Mutating a minibinder against an Aphanomyces euteiches C2 domain-containing protein

The target is a C2 domain-containing protein from Aphanomyces euteiches, possibly just one domain of it.

Target sequence: MHPGFPCSIRVTAVRAVQLDNVQKIGRQTPVCVVRVGHESHKSKPHLRGGLEPKWNATMEFHKVAAPSAFVEVEVRNVIIPQSLGKAKFTLSDVLNKTPATEGWFPLYRKKHTAGYVLLRLERIGLADVCPPTMTDDRVSFTIDSTPQEDCEYEQYFV

Starting binder sequence: MSERPDPEALFLQLDEEGRYSLRAERPEGSDTWTLELRDRSADPDPPRVLLRIGPITPDQLADDERFRGLPGAAELPDIIAAMRALR

Here is the predicted structure of the unmutated complex.
Amino acid sequence: MHPGFPCSIRVTAVRAVQLDNVQKIGRQTPVCVVRVGHESHKSKPHLRGGLEPKWNATMEFHKVAAPSAFVEVEVRNVIIPQSLGKAKFTLSDVLNKTPATEGWFPLYRKKHTAGYVLLRLERIGLADVCPPTMTDDRVSFTIDSTPQEDCEYEQYFV
Amino acid sequence: MSERPDPEALFLQLDEEGRYSLRAERPEGSDTWTLELRDRSADPDPPRVLLRIGPITPDQLADDERFRGLPGAAELPDIIAAMRALR
């Protein structure tokens, strides 16, 4: 019996550093993929992120059954599909009795260190799943007839 | 979420079965780390601590022999490089 399980966890793939360079010409475009149990999520790729991509991508995994569950992380290059490294660890190594932790995890390619990824892992309560807002958060305007102001914004391609 | 400050921790899984792991923690603003080698044989909770070292700098760890013969010894040069790189 594992107190506090099943639970939901939130994994934030913040950034990576010192990645191997698998693309001899041009800057590589890393994406971070995280799997816990049967759930898998990925960040948006960091176009031309090179050796130090930043994603700040938050991913939620639900009904995590036990602290022995593995968290598997892979950073991949998108333009030329190739692994930039993998990490694997048990949840209990990072969240045993603490609600949140943040730290660096080495990425490996064929047992060689291929960089480091910064992850934040948070245990979130089953009854208190914070709803993220993925919708546009800035479309508002006054009732005034002021002509529309430009919004530079953000359409989503990836 | 805003960008977050640099963390004080480095986490390594030393084997594919998840038996051995290393946690290295650095207090904010410190040049020293505390390392904890953990063993989860028979899946204990909490894990058994095989070795705890610190506070220690990466240079001091490079001359330290306490990992000799333990899981993580072969990875120690990479761990030290990480500690230096993640300042």
């Amino acid at each position: 019996m594992h107190p506090g399980f099943p639970c939901s966890i939130r994994v934030t793939a913040v950034r990576a550093v010192q990645l191997d360079n698998v693309q001899k010409i041009g800057r590589q475009t890393p994406v971070c993929v995280v799997r816990v149990g049967h759930e898998s999520h990925k960040s948006k790729p960091h176009l031309r992120g090179g050796l130090e991509p930043k994603w700040n991508a938050t991913m939620e995994f639900h009904k995590v059954a036990a602290p022995s569950a593995f968290v598997e992380v892979e950073v991949r290059n998108v333009i030329i599909p190739q692994s930039l490294g993998k990490a694997k660890f048990t949840l209990s190594d990072v969240l045993n009795k603490t609600p949140a932790t943040e730290g660096w995890f080495p990425l490996y390619r064929k047992k060689h260190t291929a960089g480091y990824v910064l992850l934040r892992l948070e245990r979130i309560g089953l009854a208190d799943v914070c709803p993220p807002t993925m919708t546009d958060d800035r479309v508002s305007f006054t009732i005034d007839s002021t002509p529309q102001e430009d919004c530079e914004y953000e359409q989503y391609f990836v | 979420m805003s960008e977050r400050p640099d963390p004080e921790a480095l986490f390594l899984q030393l084997d594919e079965e998840g038996r051995y792991s290393l946690r290295a923690e650095r207090p904010e603003g410190s040049d020293t780390w505390t390392l904890e080698l953990r063993d989860r044989s028979a899946d204990p909770d909490p894990p058994r601590v095989l070795l705890r070292i610190g506070p220690i700098t990466p240079d001091q760890l490079a001359d330290d022999e306490r990992f000799r013969g333990l899981p993580g010894a072969a990875e120690l040069p990479d761990i030290i490089a990480a500690m230096r790189a993640l300042r």

All structures and binding changes here are a computer model's predictions, not measurements.

Step 1. The parent sequence is the best binder so far, initially the starting one. What happens when its Phe11, in the first strand, mutates to Trp?

Prediction: The variant is expected to be a far weaker binder. Phe11 rests against the target's Val94, Gly103 and Phe105, and its backbone hydrogen-bonds to that of target Trp104. With Trp, no reliable complex emerges, perhaps because the larger ring does not fit this hydrophobic site.

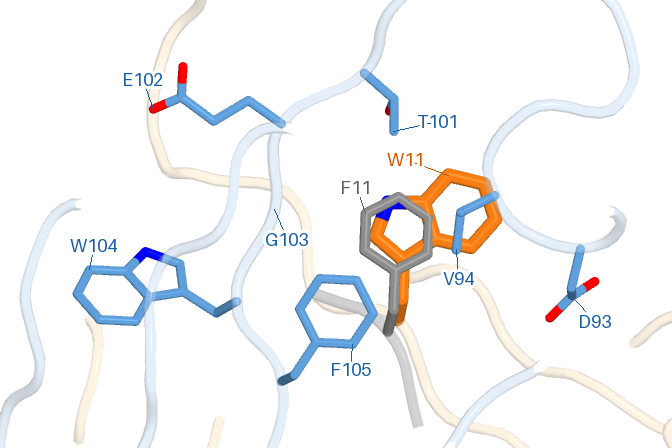
Phe11 to Trp near target Val94, Gly103, Trp104 and Phe105, with the old side chain gray, the new one orange and target residues blue. In every panel, a dashed line is a polar contact in that particular model; the text counts only contacts that most of the models share.

Step 2. How does the binder fare with Arg40 to Glu, in a loop?

Prediction: Predicted affinity decreases sharply. Arg40 forms a hydrogen bond with target Ser92 and a salt bridge with Asp93. Glu would bring a negative charge toward that aspartate, which may be why the model cannot place the variant with confidence.

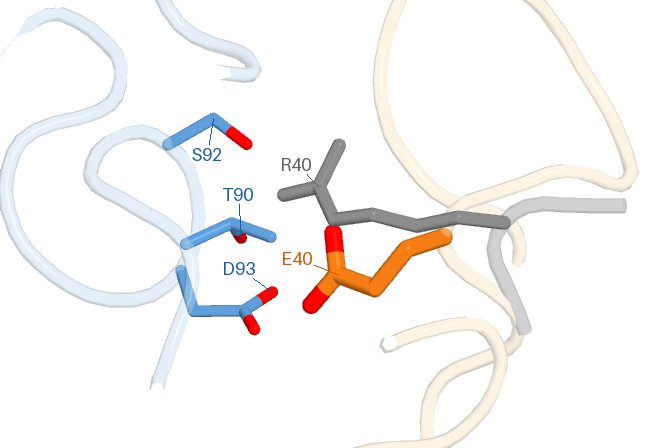
Arg40 to Glu, overlaid on the parent's pose, near target Thr90, Ser92 and Asp93.

Step 3. What does Leu10 to Ala do in the binder's first strand?

Prediction: It is predicted to weaken binding greatly. Leu10 lies against the target's aromatic Trp104 and Tyr116. The variant has no dependable pose, and a methyl group is probably too short to cover those rings.

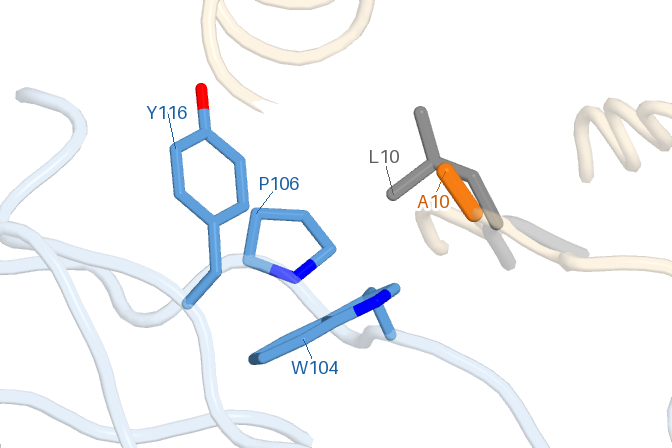
Leu10 to Ala, overlaid on the parent's pose, near target Trp104, Pro106 and Tyr116.

Step 4. What follows from pairing Arg40 to Asn with Leu86 to Ala, in the binder's second helix?

Prediction: This variant is predicted to bind much worse. Neutral Asn cannot keep Arg40's salt bridge to target Asp93, and Ala shortens the side chain that meets target Trp104. The pose becomes uncertain, and this step cannot divide the blame.

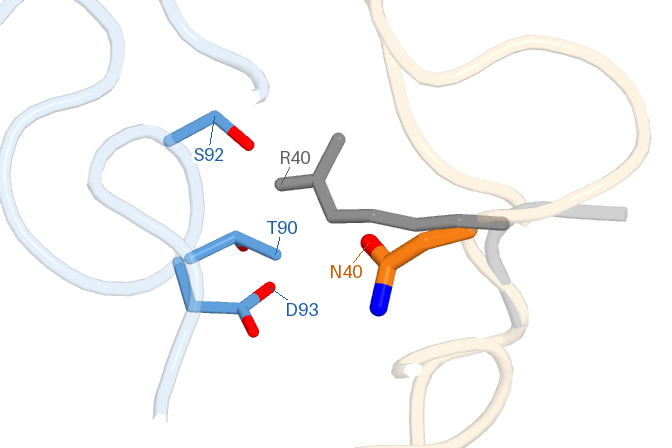
Arg40 to Asn, overlaid on the parent's pose, near target Thr90, Ser92 and Asp93.

Step 5. And Leu86 to Ala alone?

Prediction: It scores far below the parent sequence in predicted binding. Even with Arg40 present, no reliable complex forms, suggesting that Leu86's hydrophobic contact with target Trp104 matters. This mutation could account for step 4, leaving the effect of Asn40 unknown.

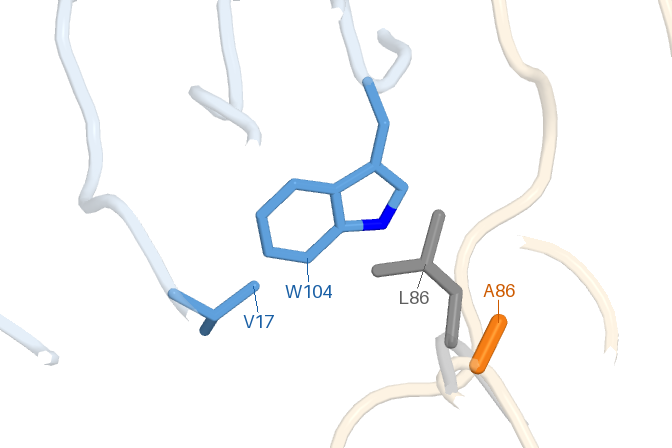
Leu86 to Ala, overlaid on the parent's pose, near target Val17 and Trp104.

Step 6. What about Ala9 to Val, in the binder's first strand, together with Leu86 to Tyr?

Prediction: Predicted affinity decreases steeply. Ala9 makes a backbone hydrogen bond with target Trp104, the residue Leu86 also touches. Branched Val or bulky Tyr might disturb that arrangement, but the model settles on no pose and neither mutation is isolated.

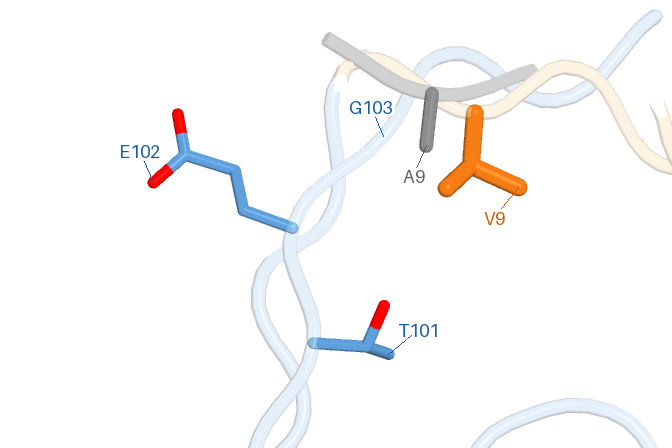
Ala9 to Val beside target Thr101, Glu102 and Gly103.

Step 7. How does Ala9 to Leu compare with the parent sequence?

Prediction: The variant is expected to be a much stronger binder, and it becomes the parent sequence. The backbone bond to target Trp104 persists while the binder shifts, bringing its Leu10 against target Pro106 and its Ala85 against Tyr116. Leu9 gains no clear contact of its own, so it may help by seating the strand better.

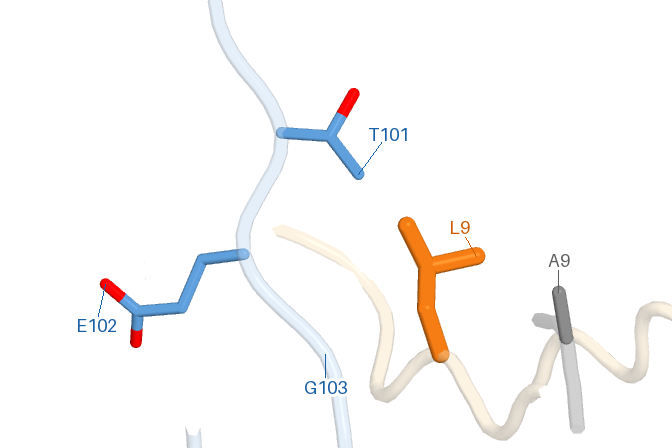
Ala9 to Leu beside target Thr101, Glu102 and Gly103.

Step 8. What is the effect of Leu12 to Met, further along that strand?

Prediction: It is predicted to strengthen binding, so Met12 joins Leu9 in the parent sequence. Both Leu and Met lie against target Pro106, while binder Leu10 loses touch with that proline. Flexible Met may fit the ring more closely, though the contacts do not explain the gain.

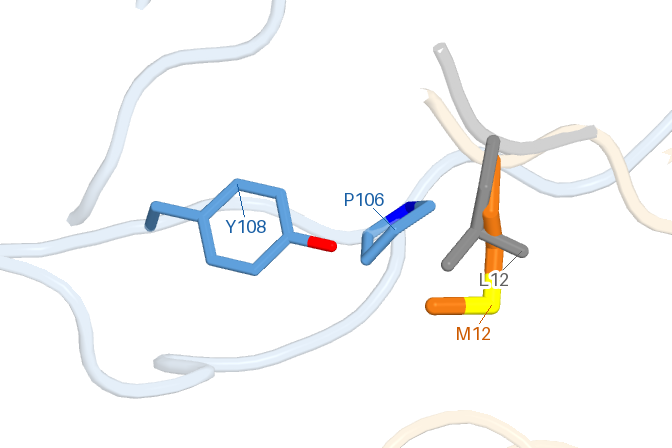
Leu12 to Met near target Pro106 and Tyr108.

Step 9. What comes of Ala82 to Ile, in the binder's second helix?

Prediction: The variant is predicted to bind far worse. Ala82 sits against target Tyr116 and hydrogen-bonds to it through the binder's backbone. Ile still touches Tyr116 and reaches Pro106, but the hydrogen bond disappears. Its bulk may keep the helix from approaching closely.

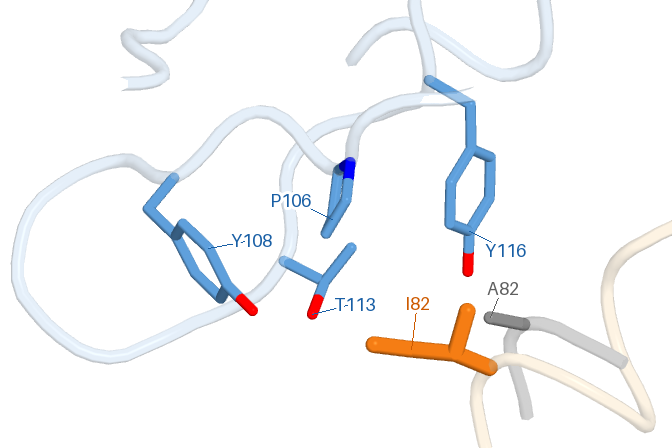
Ala82 to Ile among target Pro106, Tyr108, Thr113 and Tyr116.

Step 10. How do Leu9 to Asn and Gln13 to Phe, both in the first strand, fare together?

Prediction: Predicted affinity decreases. Asn9 keeps the backbone bond to target Trp104 and adds a hydrogen bond to the backbone of Glu102. Phe13 trades Gln's hydrogen bond to target Asp93 for packing against Phe89 and Asp93, and binder Phe11 loses contact with Thr101. Either mutation could be responsible.

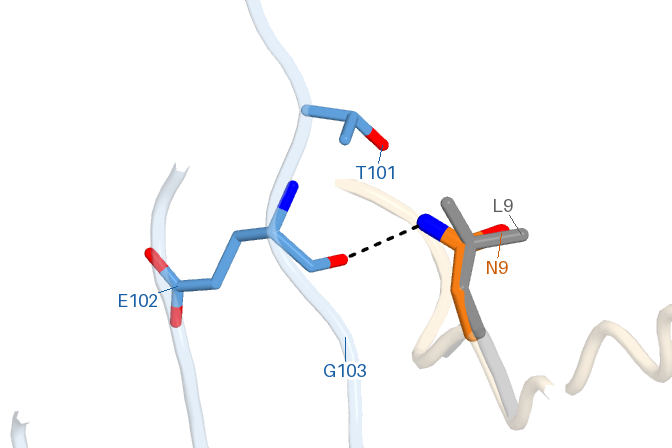
Leu9 to Asn beside target Thr101, Glu102 and Gly103.

Step 11. What happens with Pro7 to Gly and Glu16 to Tyr, both in binder loops?

Prediction: The pair is predicted to weaken binding severely. Pro7 nestles against target Glu102 and Leu118, whereas Glu16 has no lasting partner on the target. The variant cannot be placed reliably. Gly would remove packing and loosen the backbone, but Tyr16 may also contribute.

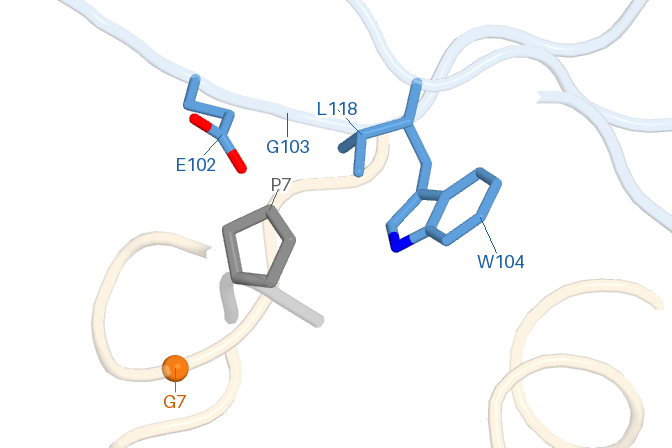
Pro7 to Gly, overlaid on the parent's pose, near target Glu102, Gly103, Trp104 and Leu118.

Step 12. What about Gly18 to Val with Pro46 to Arg, also in loops?

Prediction: The variant scores above the parent sequence in predicted binding and replaces it. Gly18 has no stable target contact, but Val meets Phe70, Lys88 and Phe89. Position 46 has no lasting contact before or after. As the binder shifts, its Leu10 regains target Pro106, its Gln13 touches Tyr108 and hydrogen-bonds to the Lys88 backbone, and its Arg40 stops resting on Asp93. Val's hydrophobic packing is a plausible cause, though neither mutation is tested alone.

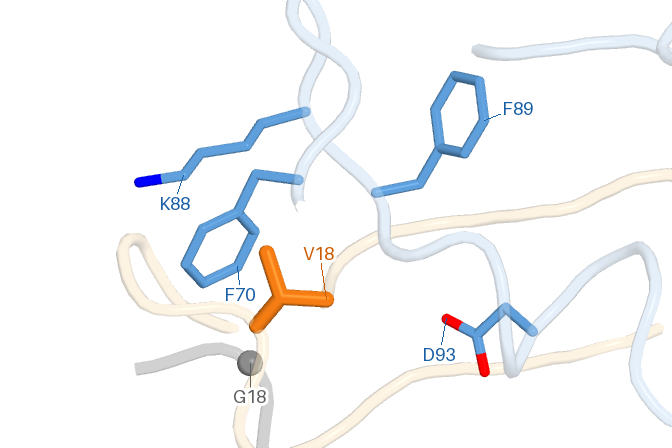
Gly18 to Val near target Phe70, Lys88, Phe89 and Asp93.

Step 13. What if the binder's Leu9 returns to Ala while Pro44, in a loop, mutates to Ala?

Prediction: This is expected to be a much weaker binder. Ala9 retains the backbone bond to target Trp104. Pro44 only grazes target Ser68 and Ser92, whereas the Ala44 backbone hydrogen-bonds to Ser92. The binder moves, losing hydrogen bonds from its Glu8 to Trp104 and its Gln13 to Lys88, and its Arg52 nears the target's similarly charged Lys97. The loss agrees with step 7, but Ala44 may share the blame.

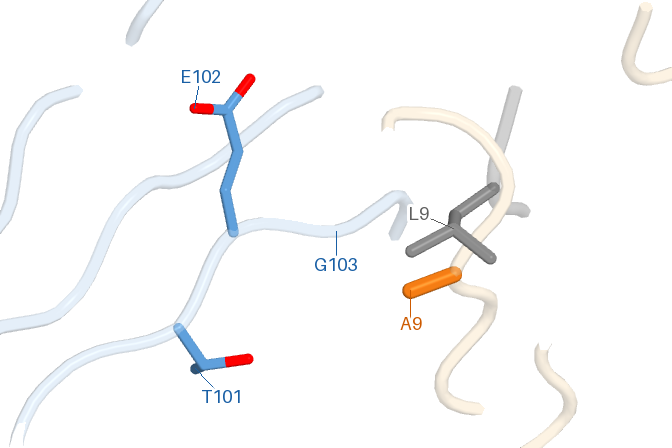
Leu9 to Ala beside target Thr101, Glu102 and Gly103.

Step 14. What does Leu9 to Gln do by itself?

Prediction: Predicted affinity decreases greatly. Gln keeps the backbone bond to target Trp104 and adds hydrogen bonds to Thr101 and the Glu102 backbone. The pose shifts, and the backbone of binder Ala85 bonds to target Gln18. These gains do not explain the loss, although the new bonds may fail to repay the cost of stripping water from a polar side chain.

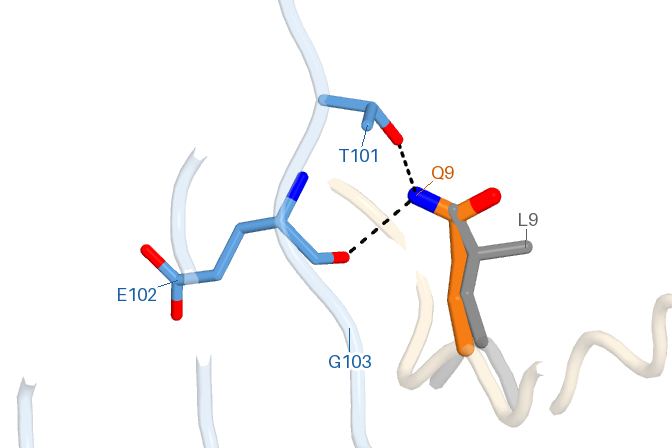
Leu9 to Gln beside target Thr101, Glu102 and Gly103.

Step 15. How does the binder respond to Met12 to Pro?

Prediction: It is predicted to bind far worse. Met12 covers target Pro106, while the variant yields no trustworthy pose. Proline lacks a backbone NH and tends to distort strands, so it probably disrupts the segment that pairs with the target.

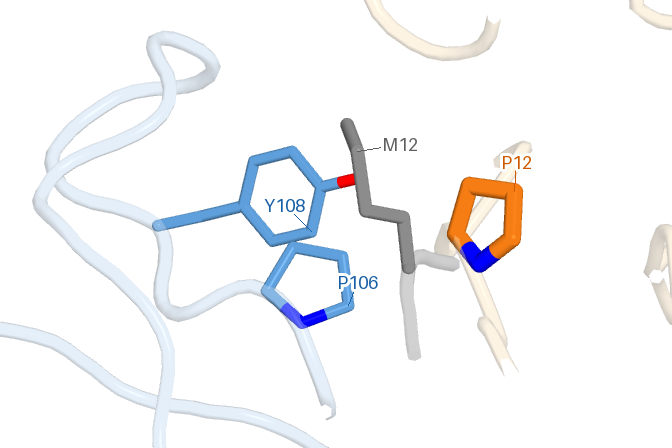
Met12 to Pro near target Pro106 and Tyr108.

Step 16. What follows from Phe11 to Leu in the same strand?

Prediction: The mutation is predicted to weaken binding greatly. Leu keeps the backbone bond to target Trp104 and the packing against Val94 and Phe105, but loses Phe's contacts with Thr101 and Gly103. The binder shifts, and its Gln13 leaves target Tyr108. Taken with step 1, this suggests a site that Leu underfills and Trp overfills.

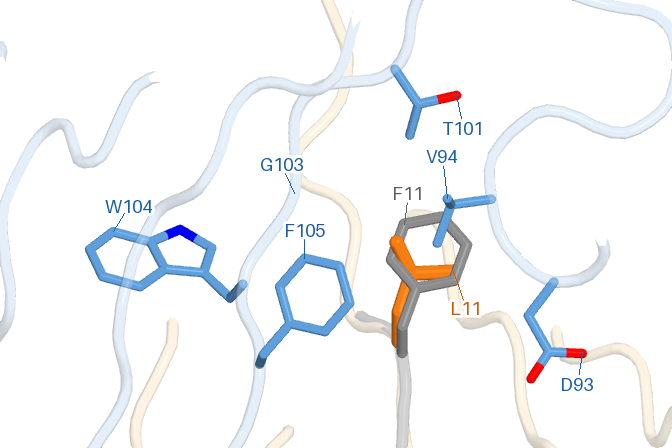
Phe11 to Leu among target Val94, Thr101, Gly103, Trp104 and Phe105.

The best design overall comes from step 12 and carries Ala9 to Leu, Leu12 to Met, Gly18 to Val and Pro46 to Arg. Its interface is modelled with confidence, and it is predicted to bind far better than the starting binder.

Final binder sequence: MSERPDPELLFMQLDEEVRYSLRAERPEGSDTWTLELRDRSADPDRPRVLLRIGPITPDQLADDERFRGLPGAAELPDIIAAMRALR

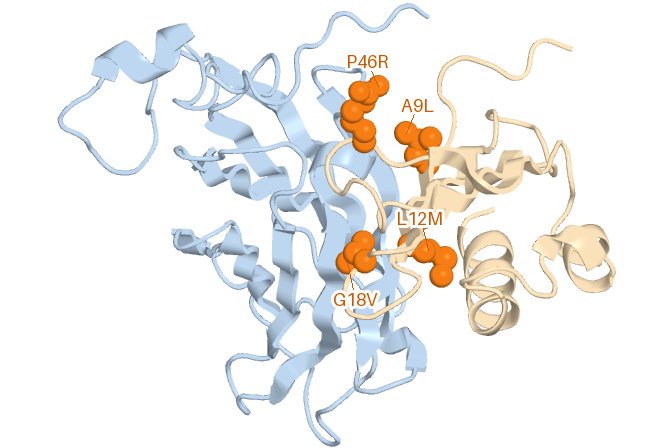
The whole final complex, with the target pale blue, the binder pale orange and side chains that differ from the start as orange spheres.

The predictions favor a binder strand that pairs with the backbone of target Trp104 through positions 9 and 11 and carries well-fitted hydrophobic side chains. On the binder, they prefer Leu at 9, Leu at 10 against target Trp104 and Pro106, Phe at 11 against Val94, Thr101, Gly103 and Phe105, and Met at 12 against Pro106. In the second helix, they favor small Ala82 against target Tyr116 and Leu86 against Trp104. Binder Val18 appears to suit the patch of Phe70, Lys88 and Phe89, though it is tested only alongside Arg46.

Around target Asp93, the final model has hydrogen bonds from binder Ser21 and Arg38, while Arg40 rests on Thr90, so its original salt bridge seems dispensable. The predictions disfavor an acid at binder position 40, Ala at 10 or 86, bulky Ile at 82, Trp or Leu at 11, Pro at 12, and polar Gln at 9, even when it adds hydrogen bonds.